Client: My target is a Veg family protein from Bacillota: MRKAKLQLEAVKAALEKMRGEYVVMNINRGRNKFERAEGVLTDLYPSIFTVVSDGKVTSYSYNDILSRNIRFCAKK

My starting antibody Fv is: VH: EVKLQESGPGLVAPSQSLSITCTVSGFSLTDDFINWVRQPPGKGLEWLGMIIEEGLAVYNSALKSRLSISKDNSKSQVFLKMNSLQTDDTARYYCARYDSDNDDTYDFYWGQGTSVTVSS VL: DIELTQSPASLAVSLGQRATISCRASKSLLSDGKNYLFWYQQKPGQPPKLLIYLASTRASGVPDRFWGSGSGTDFTLNIHPVEEEDAATYYCQHNLEIELTFGAGTKLEIK

Computed backbone of the complex, before any changes:
Amino acid sequence: MRKAKLQLEAVKAALEKMRGEYVVMNINRGRNKFERAEGVLTDLYPSIFTVVSDGKVTSYSYNDILSRNIRFCAKK
Amino acid sequence: EVKLQESGPGLVAPSQSLSITCTVSGFSLTDDFINWVRQPPGKGLEWLGMIIEEGLAVYNSALKSRLSISKDNSKSQVFLKMNSLQTDDTARYYCARYDSDNDDTYDFYWGQGTSVTVSS
Amino acid sequence: DIELTQSPASLAVSLGQRATISCRASKSLLSDGKNYLFWYQQKPGQPPKLLIYLASTRASGVPDRFWGSGSGTDFTLNIHPVEEEDAATYYCQHNLEIELTFGAGTKLEIK
């Protein structure tokens, strides 16, 4: 329980430091079929964060990072 | 058996960059977070940061402009980079893993550390 | 971030006597009924070794002459009776928040 809470807080803290930066992610769409998503990380809410690409806002769950359904790519 | 081993350059000139590799075994990097801690000679422990996932890390606020922590899960390796070294960056650098097998214990499994001297 | 202030910076204690080391946090470390304060012992040339976790619980293999107390912002590590092998530097550490911090350390010497 404490480990999972600490991990969630770590994810939120890391994303806060990336606010306003361009991010690239691989998103598991099922059956380990990953699709690329990218854009500017804009807002952090209690359970989700947002990324803006071409004026479109997409929401993602912090828990999907913890479950490795969202995997951030290193720049370049 | 959980094991962490740091490998670094030993001696670095001022204004240059430091690169240290932490190689782990006995656990999966996908399951746990690796921390970096340093200790200048005769001084206390200073937390540098923690890697959460490839491309996602948290840093000591005072040092964040100079630090980069990354990992390669497939190689079981965590990397510390620090730019613009000065003599007060001379320290022993450790990688450490939380003992996460029991919610009631929060011990770090520590590497031996690697000594880095910043000198002309 | 949370600051940890240790006192004293050093002390010298005779064999068999009590050593008392204080750690004060800038913010309460009490959360969900637990105090997220840890005590480490470090001997020269070695990484730190955990002595006490969650303020008052001894780690495996640590003698009962080491004991921790306190809650919230004020914590104490006690060593009684002090033995020769206890000469070391002692650190408090918190993990209540992601940006971890250590106290500056207290060096214990045997008279």

Where do they meet?

Consultant: Mainly along the target's helical stretch from Arg2 to Ala14, plus its loop residue Arg68. All structures and outcomes here are computed, not measured. Numbering runs sequentially along each chain; antibody residues carry VH or VL, and the rest are the target's.

Client: My colleague expects VH Tyr59Ala, VH Ser100Asn and VL Asp32Glu together to weaken binding. Do you agree?

Consultant: No, predicted binding is comparable. VH Asn100 gains a hydrogen bond to Lys3, but VL Ile98 loses Leu6, and the other swapped residues only graze the target. The start remains our baseline.

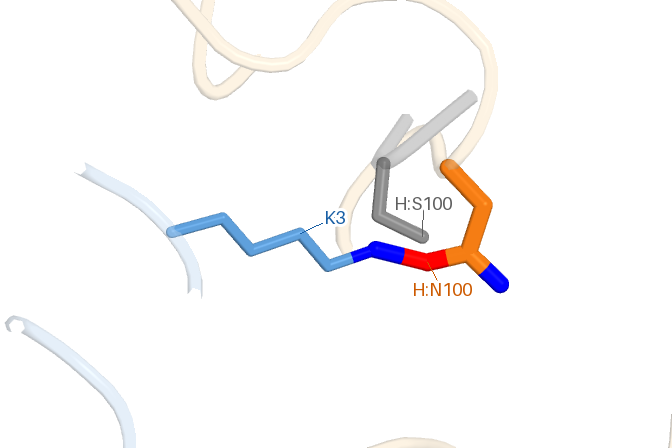
VH Ser100Asn beside Lys3, with the old side chain gray, the new orange and the target blue. Here and below, any dashes link polar atoms that lie close in one sampled model; a bond that most other predictions lack is treated as absent in the text.

Client: Does VH Ala57Trp with VH Tyr59Arg strengthen binding?

Consultant: No, modelled binding stays about the same. The tryptophan finds little to touch despite its size, and the arginine brings positive charge near the similarly charged Lys17.

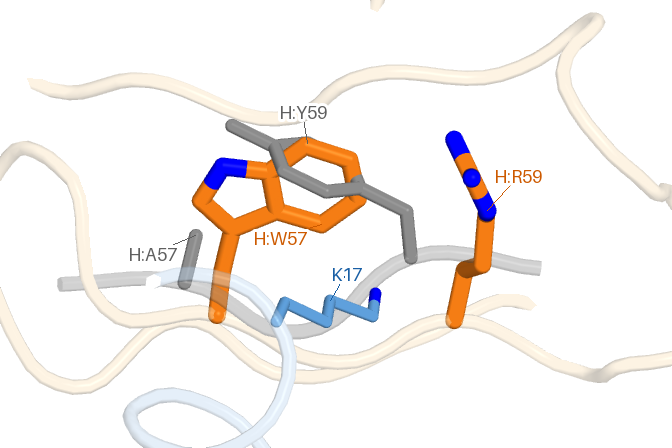
VH Tyr59Arg and VH Ala57Trp with Lys17.

Client: Do VH Glu53Tyr, VH Thr105Ile and VL Ser31Asp strengthen or weaken binding?

Consultant: They are predicted to strengthen it, and all join the baseline. VH Tyr53 trades a salt bridge with Arg68 for packing against Ile65 and Arg68, while VL Asp31 gains a salt bridge to Lys5. Either could explain the gain; VH Ile105 makes no lasting contact.

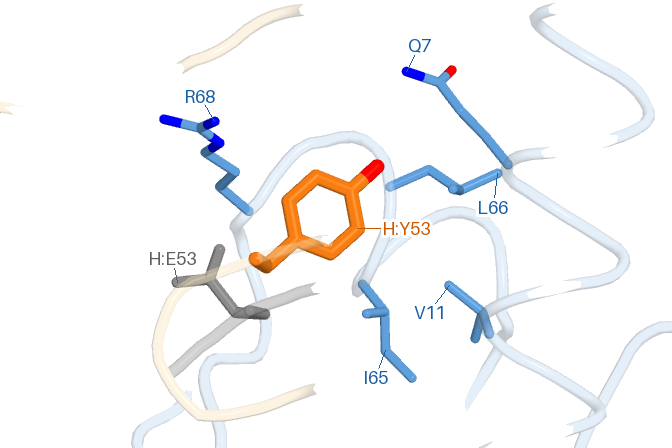
VH Glu53Tyr among Gln7, Val11, Ile65, Leu66 and Arg68.

Client: Does VH Leu56Tyr with VH Tyr106Gly enhance affinity over that baseline?

Consultant: No, computed affinity is comparable. VH Tyr56 keeps Val11 and Ala14 and adds Ile65, while the glycine gives up packing on Arg2 and Leu6. The effects may cancel, and neither swap is kept.

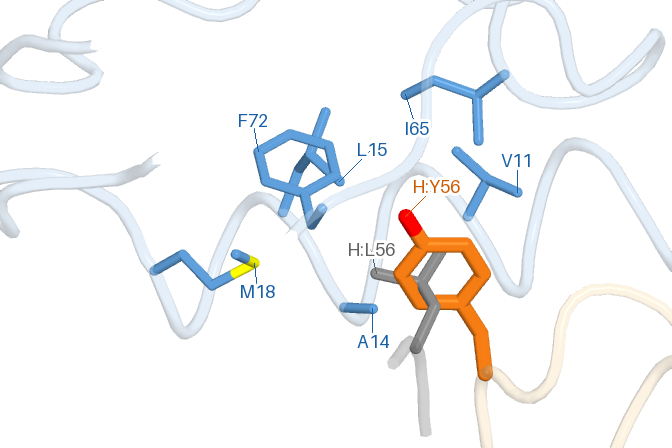
VH Leu56Tyr among Val11, Ala14, Leu15, Met18, Ile65 and Phe72.

Client: Is my colleague right that the VH Asp31Asn, VH Ala57Ser variant binds more poorly?

Consultant: No, it is predicted to bind similarly. Both positions only brush the helix, before and after, which may explain the tolerance.

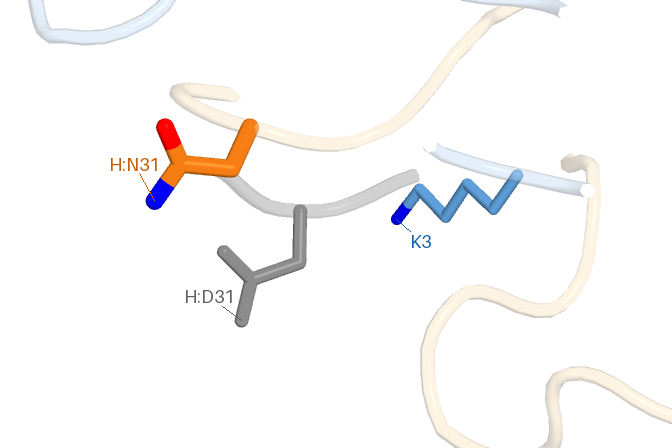
VH Asp31Asn beside Lys3.

Client: Does VH Asp31Trp with VH Glu54Leu improve binding?

Consultant: No, predicted binding weakens. The original acidic residues lie at the fringe, near Lys3, Gln7 and Phe72. The variant cannot be placed reliably, so contacts offer no explanation.

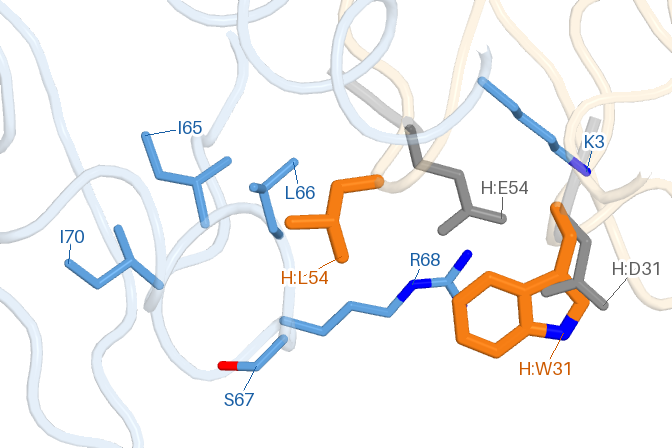
VH Glu54Leu and VH Asp31Trp, overlaid on the baseline pose, with Lys3, Ile65, Leu66 and Arg68.

Client: Which way do VH Ile52Pro and VH Asp103Phe move binding?

Consultant: They are predicted to weaken it greatly. In the baseline, VH Ile52 rests on Ala10 and VH Asp103 hydrogen-bonds to the Met1 backbone. Proline might distort its loop, and a phenylalanine side chain cannot make that bond, but the variant's geometry is uncertain.

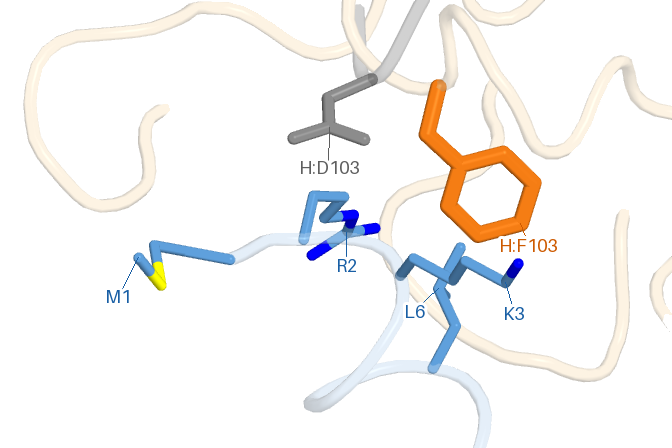
VH Asp103Phe with Met1, Arg2, Lys3 and Leu6.

Client: Does the VH Ile52Trp, VH Ala57Leu variant show enhanced affinity?

Consultant: No, computed affinity is greatly diminished, again without a dependable structure. Since VH position 57 tolerates tryptophan and serine in other variants, I suspect VH Trp52 is too bulky for the space against Ala10.

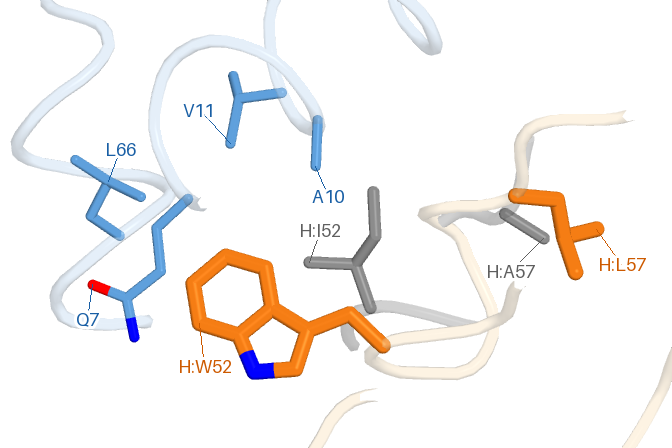
VH Ile52Trp and VH Ala57Leu with Gln7, Ala10, Val11 and Leu66.

Client: My colleague thinks VH Gly55Ile with VH Asp103Thr binds more poorly. Is that true?

Consultant: No, it is predicted to bind far more strongly, and becomes the baseline. Where glycine hardly reaches Phe72, isoleucine lies against Phe72, Cys73 and Ala74. That hydrophobic packing plausibly outweighs the Met1 contacts lost with VH Thr103.

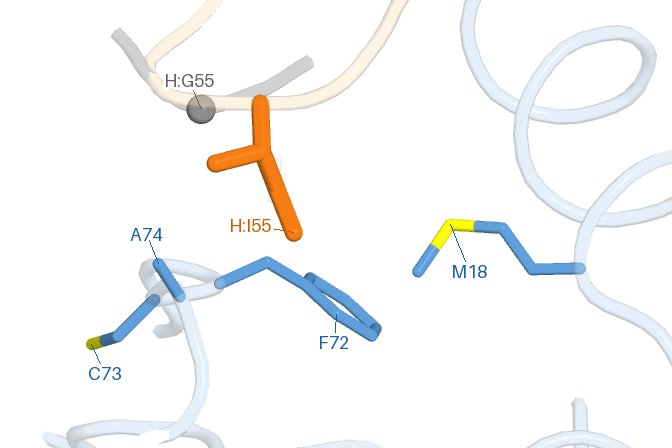
VH Gly55Ile with Met18, Phe72, Cys73 and Ala74.

Client: Do VH Phe33Trp and VL Leu100Phe strengthen binding?

Consultant: Yes, modelled binding strengthens, and both are kept. The larger VH Trp33 extends from Gln7 to Leu6 and Ala10, while VL Phe100 newly reaches Leu6. VH Tyr53 also gains a hydrogen bond to Gln7. Fuller coverage of the helix probably helps, though the swaps' contributions cannot be separated.

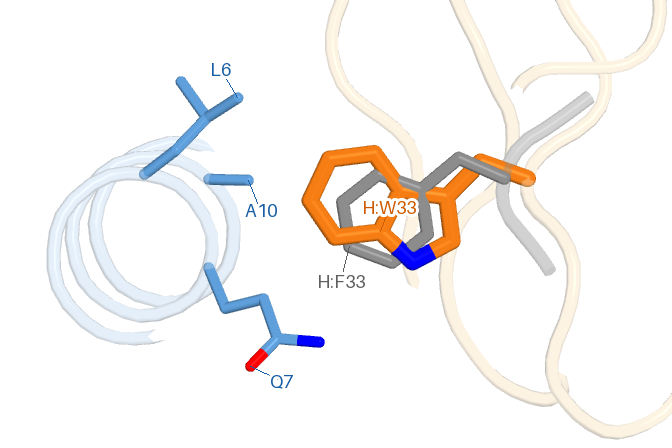
VH Phe33Trp with Leu6, Gln7 and Ala10.

Client: Would VH Asp32Ser, VH Asn102Gly and VL Glu97Thr strengthen or weaken it?

Consultant: Neither; predicted binding stays about the same, so the baseline stands. Neither VH position holds the target, before or after, and VL position 97 still just skims Leu6 and Glu9.

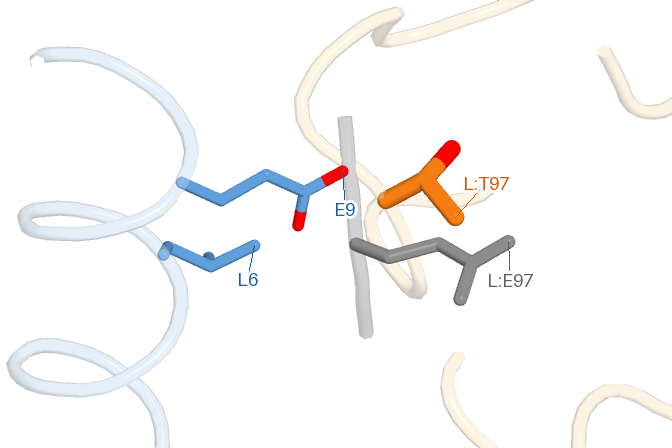
VL Glu97Thr beside Leu6 and Glu9.

Client: Is affinity enhanced by VH Tyr53Leu with VH Tyr106Phe?

Consultant: No, expected affinity is diminished. VH Leu53 keeps Arg68 but loses Val11 and the hydrogen bond to Gln7. VH Phe106 preserves packing on Lys3, so the leucine is the likelier cause.

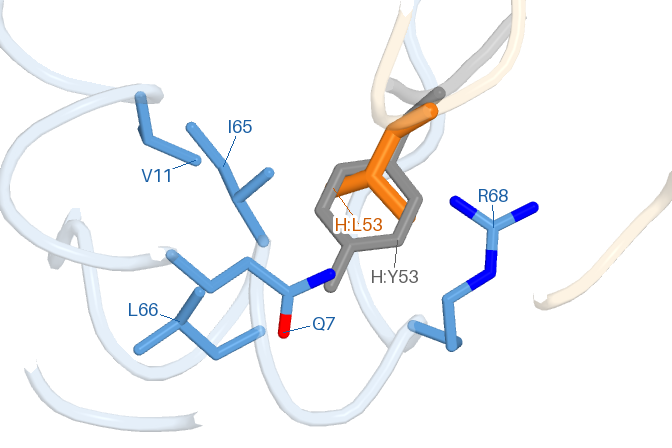
VH Tyr53Leu among Gln7, Val11, Ile65, Leu66 and Arg68.

Client: My colleague suspects VH Ile52Val with VL Ile98Tyr weakens binding. Your opinion?

Consultant: The predictions agree with your colleague. The shorter valine loses Val11 and scarcely reaches Ala10. VL Tyr98 gains Ala13 but gives up Leu6 and a backbone hydrogen bond with Glu9. Either swap could be responsible.

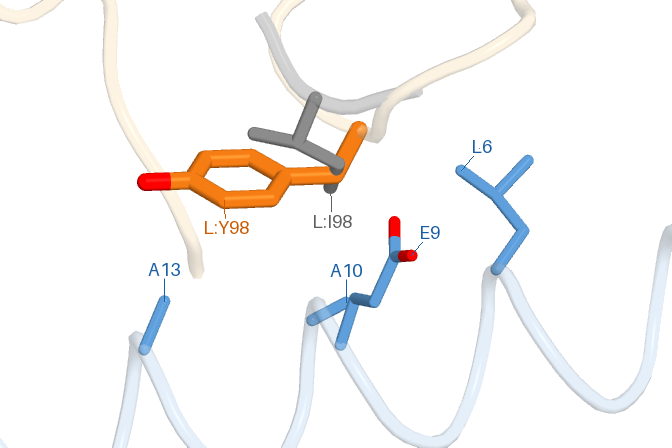
VL Ile98Tyr with Leu6, Glu9, Ala10 and Ala13.

Client: Do VH Ile55Phe, VH Val58Ala and VL Leu96Met strengthen binding?

Consultant: No, predicted binding gets much weaker. VH Phe55 still covers Phe72 and Cys73, and VL Met96 engages Arg2, but VH Ala58 loses valine's snug fit against Ala10, Ala13 and Ala14. That loss is a plausible cause, though nothing isolates it.

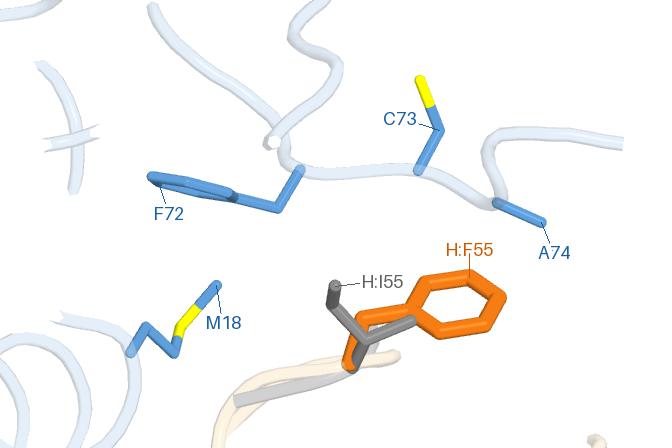
VH Ile55Phe with Met18, Phe72, Cys73 and Ala74.

Client: Is VL Tyr36Trp with VL Ile98Leu predicted to strengthen or weaken binding?

Consultant: Predicted to weaken it. Tryptophan retains the contact with Arg2, whereas leucine keeps Glu9 and Ala10 but loses Leu6. Isoleucine's branching may fit this helix face better.

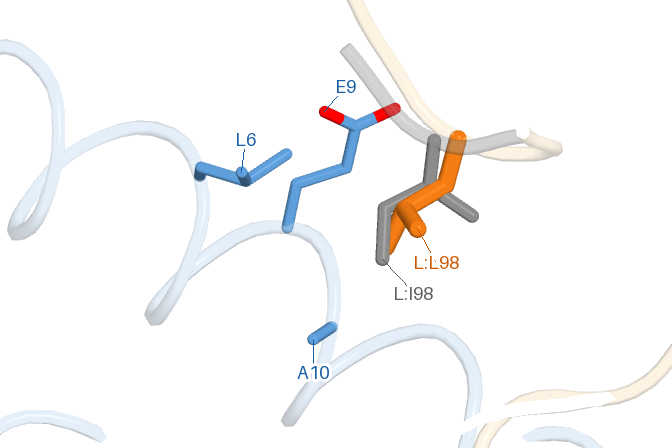
VL Ile98Leu with Leu6, Glu9 and Ala10.

Client: Does the VH Ser100Arg, VL Tyr36Ser variant have higher affinity than the baseline?

Consultant: No, computed affinity is comparable, and neither swap is kept. VH position 100 bonds to Lys3 through backbone with either side chain. VL Ser36 replaces packing on Arg2 with a hydrogen bond, perhaps compensating.

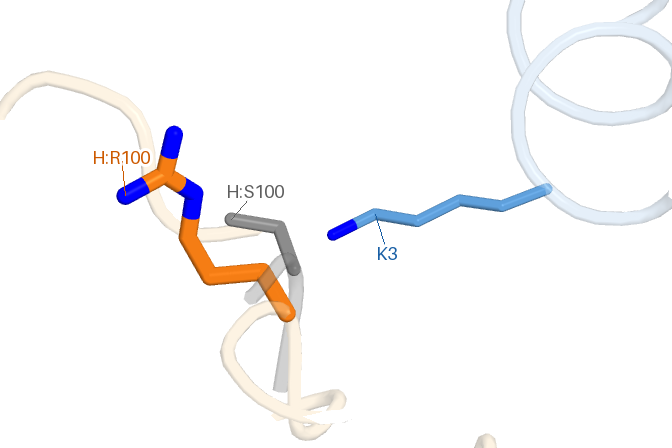
VH Ser100Arg beside Lys3.

Client: Does VH Ile55Gly with VL Glu97Thr bind more poorly, as my colleague believes?

Consultant: Yes, far more poorly in the predictions. Glycine has no side chain to press against Phe72 and Cys73. VL Thr97 remains peripheral and also appears in an earlier neutral variant, which points to the missing isoleucine.

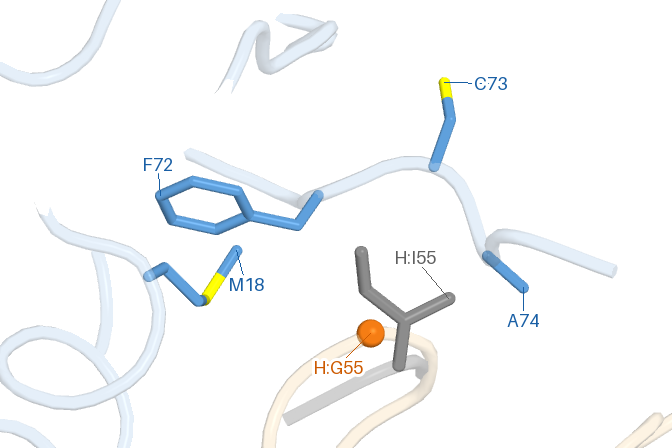
VH Ile55Gly with Met18, Phe72, Cys73 and Ala74.

Client: Which design comes out best overall?

Consultant: The one carrying VH Phe33Trp, Glu53Tyr, Gly55Ile, Asp103Thr and Thr105Ile, with VL Ser31Asp and Leu100Phe. It is predicted to bind far better than the start, with moderate confidence in its interface.

Its sequence is: VH: EVKLQESGPGLVAPSQSLSITCTVSGFSLTDDWINWVRQPPGKGLEWLGMIIYEILAVYNSALKSRLSISKDNSKSQVFLKMNSLQTDDTARYYCARYDSDNTDIYDFYWGQGTSVTVSS VL: DIELTQSPASLAVSLGQRATISCRASKSLLDDGKNYLFWYQQKPGQPPKLLIYLASTRASGVPDRFWGSGSGTDFTLNIHPVEEEDAATYYCQHNLEIEFTFGAGTKLEIK

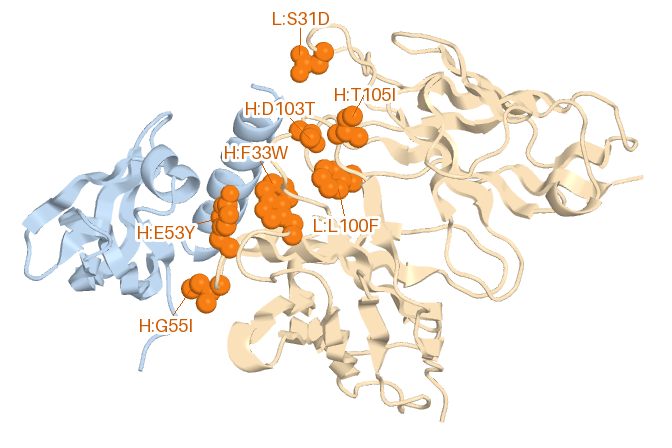
The final complex, target pale blue and antibody pale orange, with changed side chains as orange spheres.

Client: What does this target want from a binder?

Consultant: The predictions favor close hydrophobic packing on two patches. On the helix face from Leu6 to Ala14, they favor aromatics at VH 33 and VL 100, alongside the branched VH Ile52, VH Val58 and VL Ile98. On Phe72 and Cys73, they favor VH Ile55, the best-supported gain. VH Tyr53 supplies both a ring for packing and a hydrogen bond to Gln7, while acidic VH Glu54 pairs with Arg68.

They disfavor glycine at VH 55, and variants that replace VH Ile52 or VL Ile98 or shrink VH Tyr53 or VH Val58, although each lesson is inferred from combined swaps. Extra bulk seems useful only where it fits the target's surface.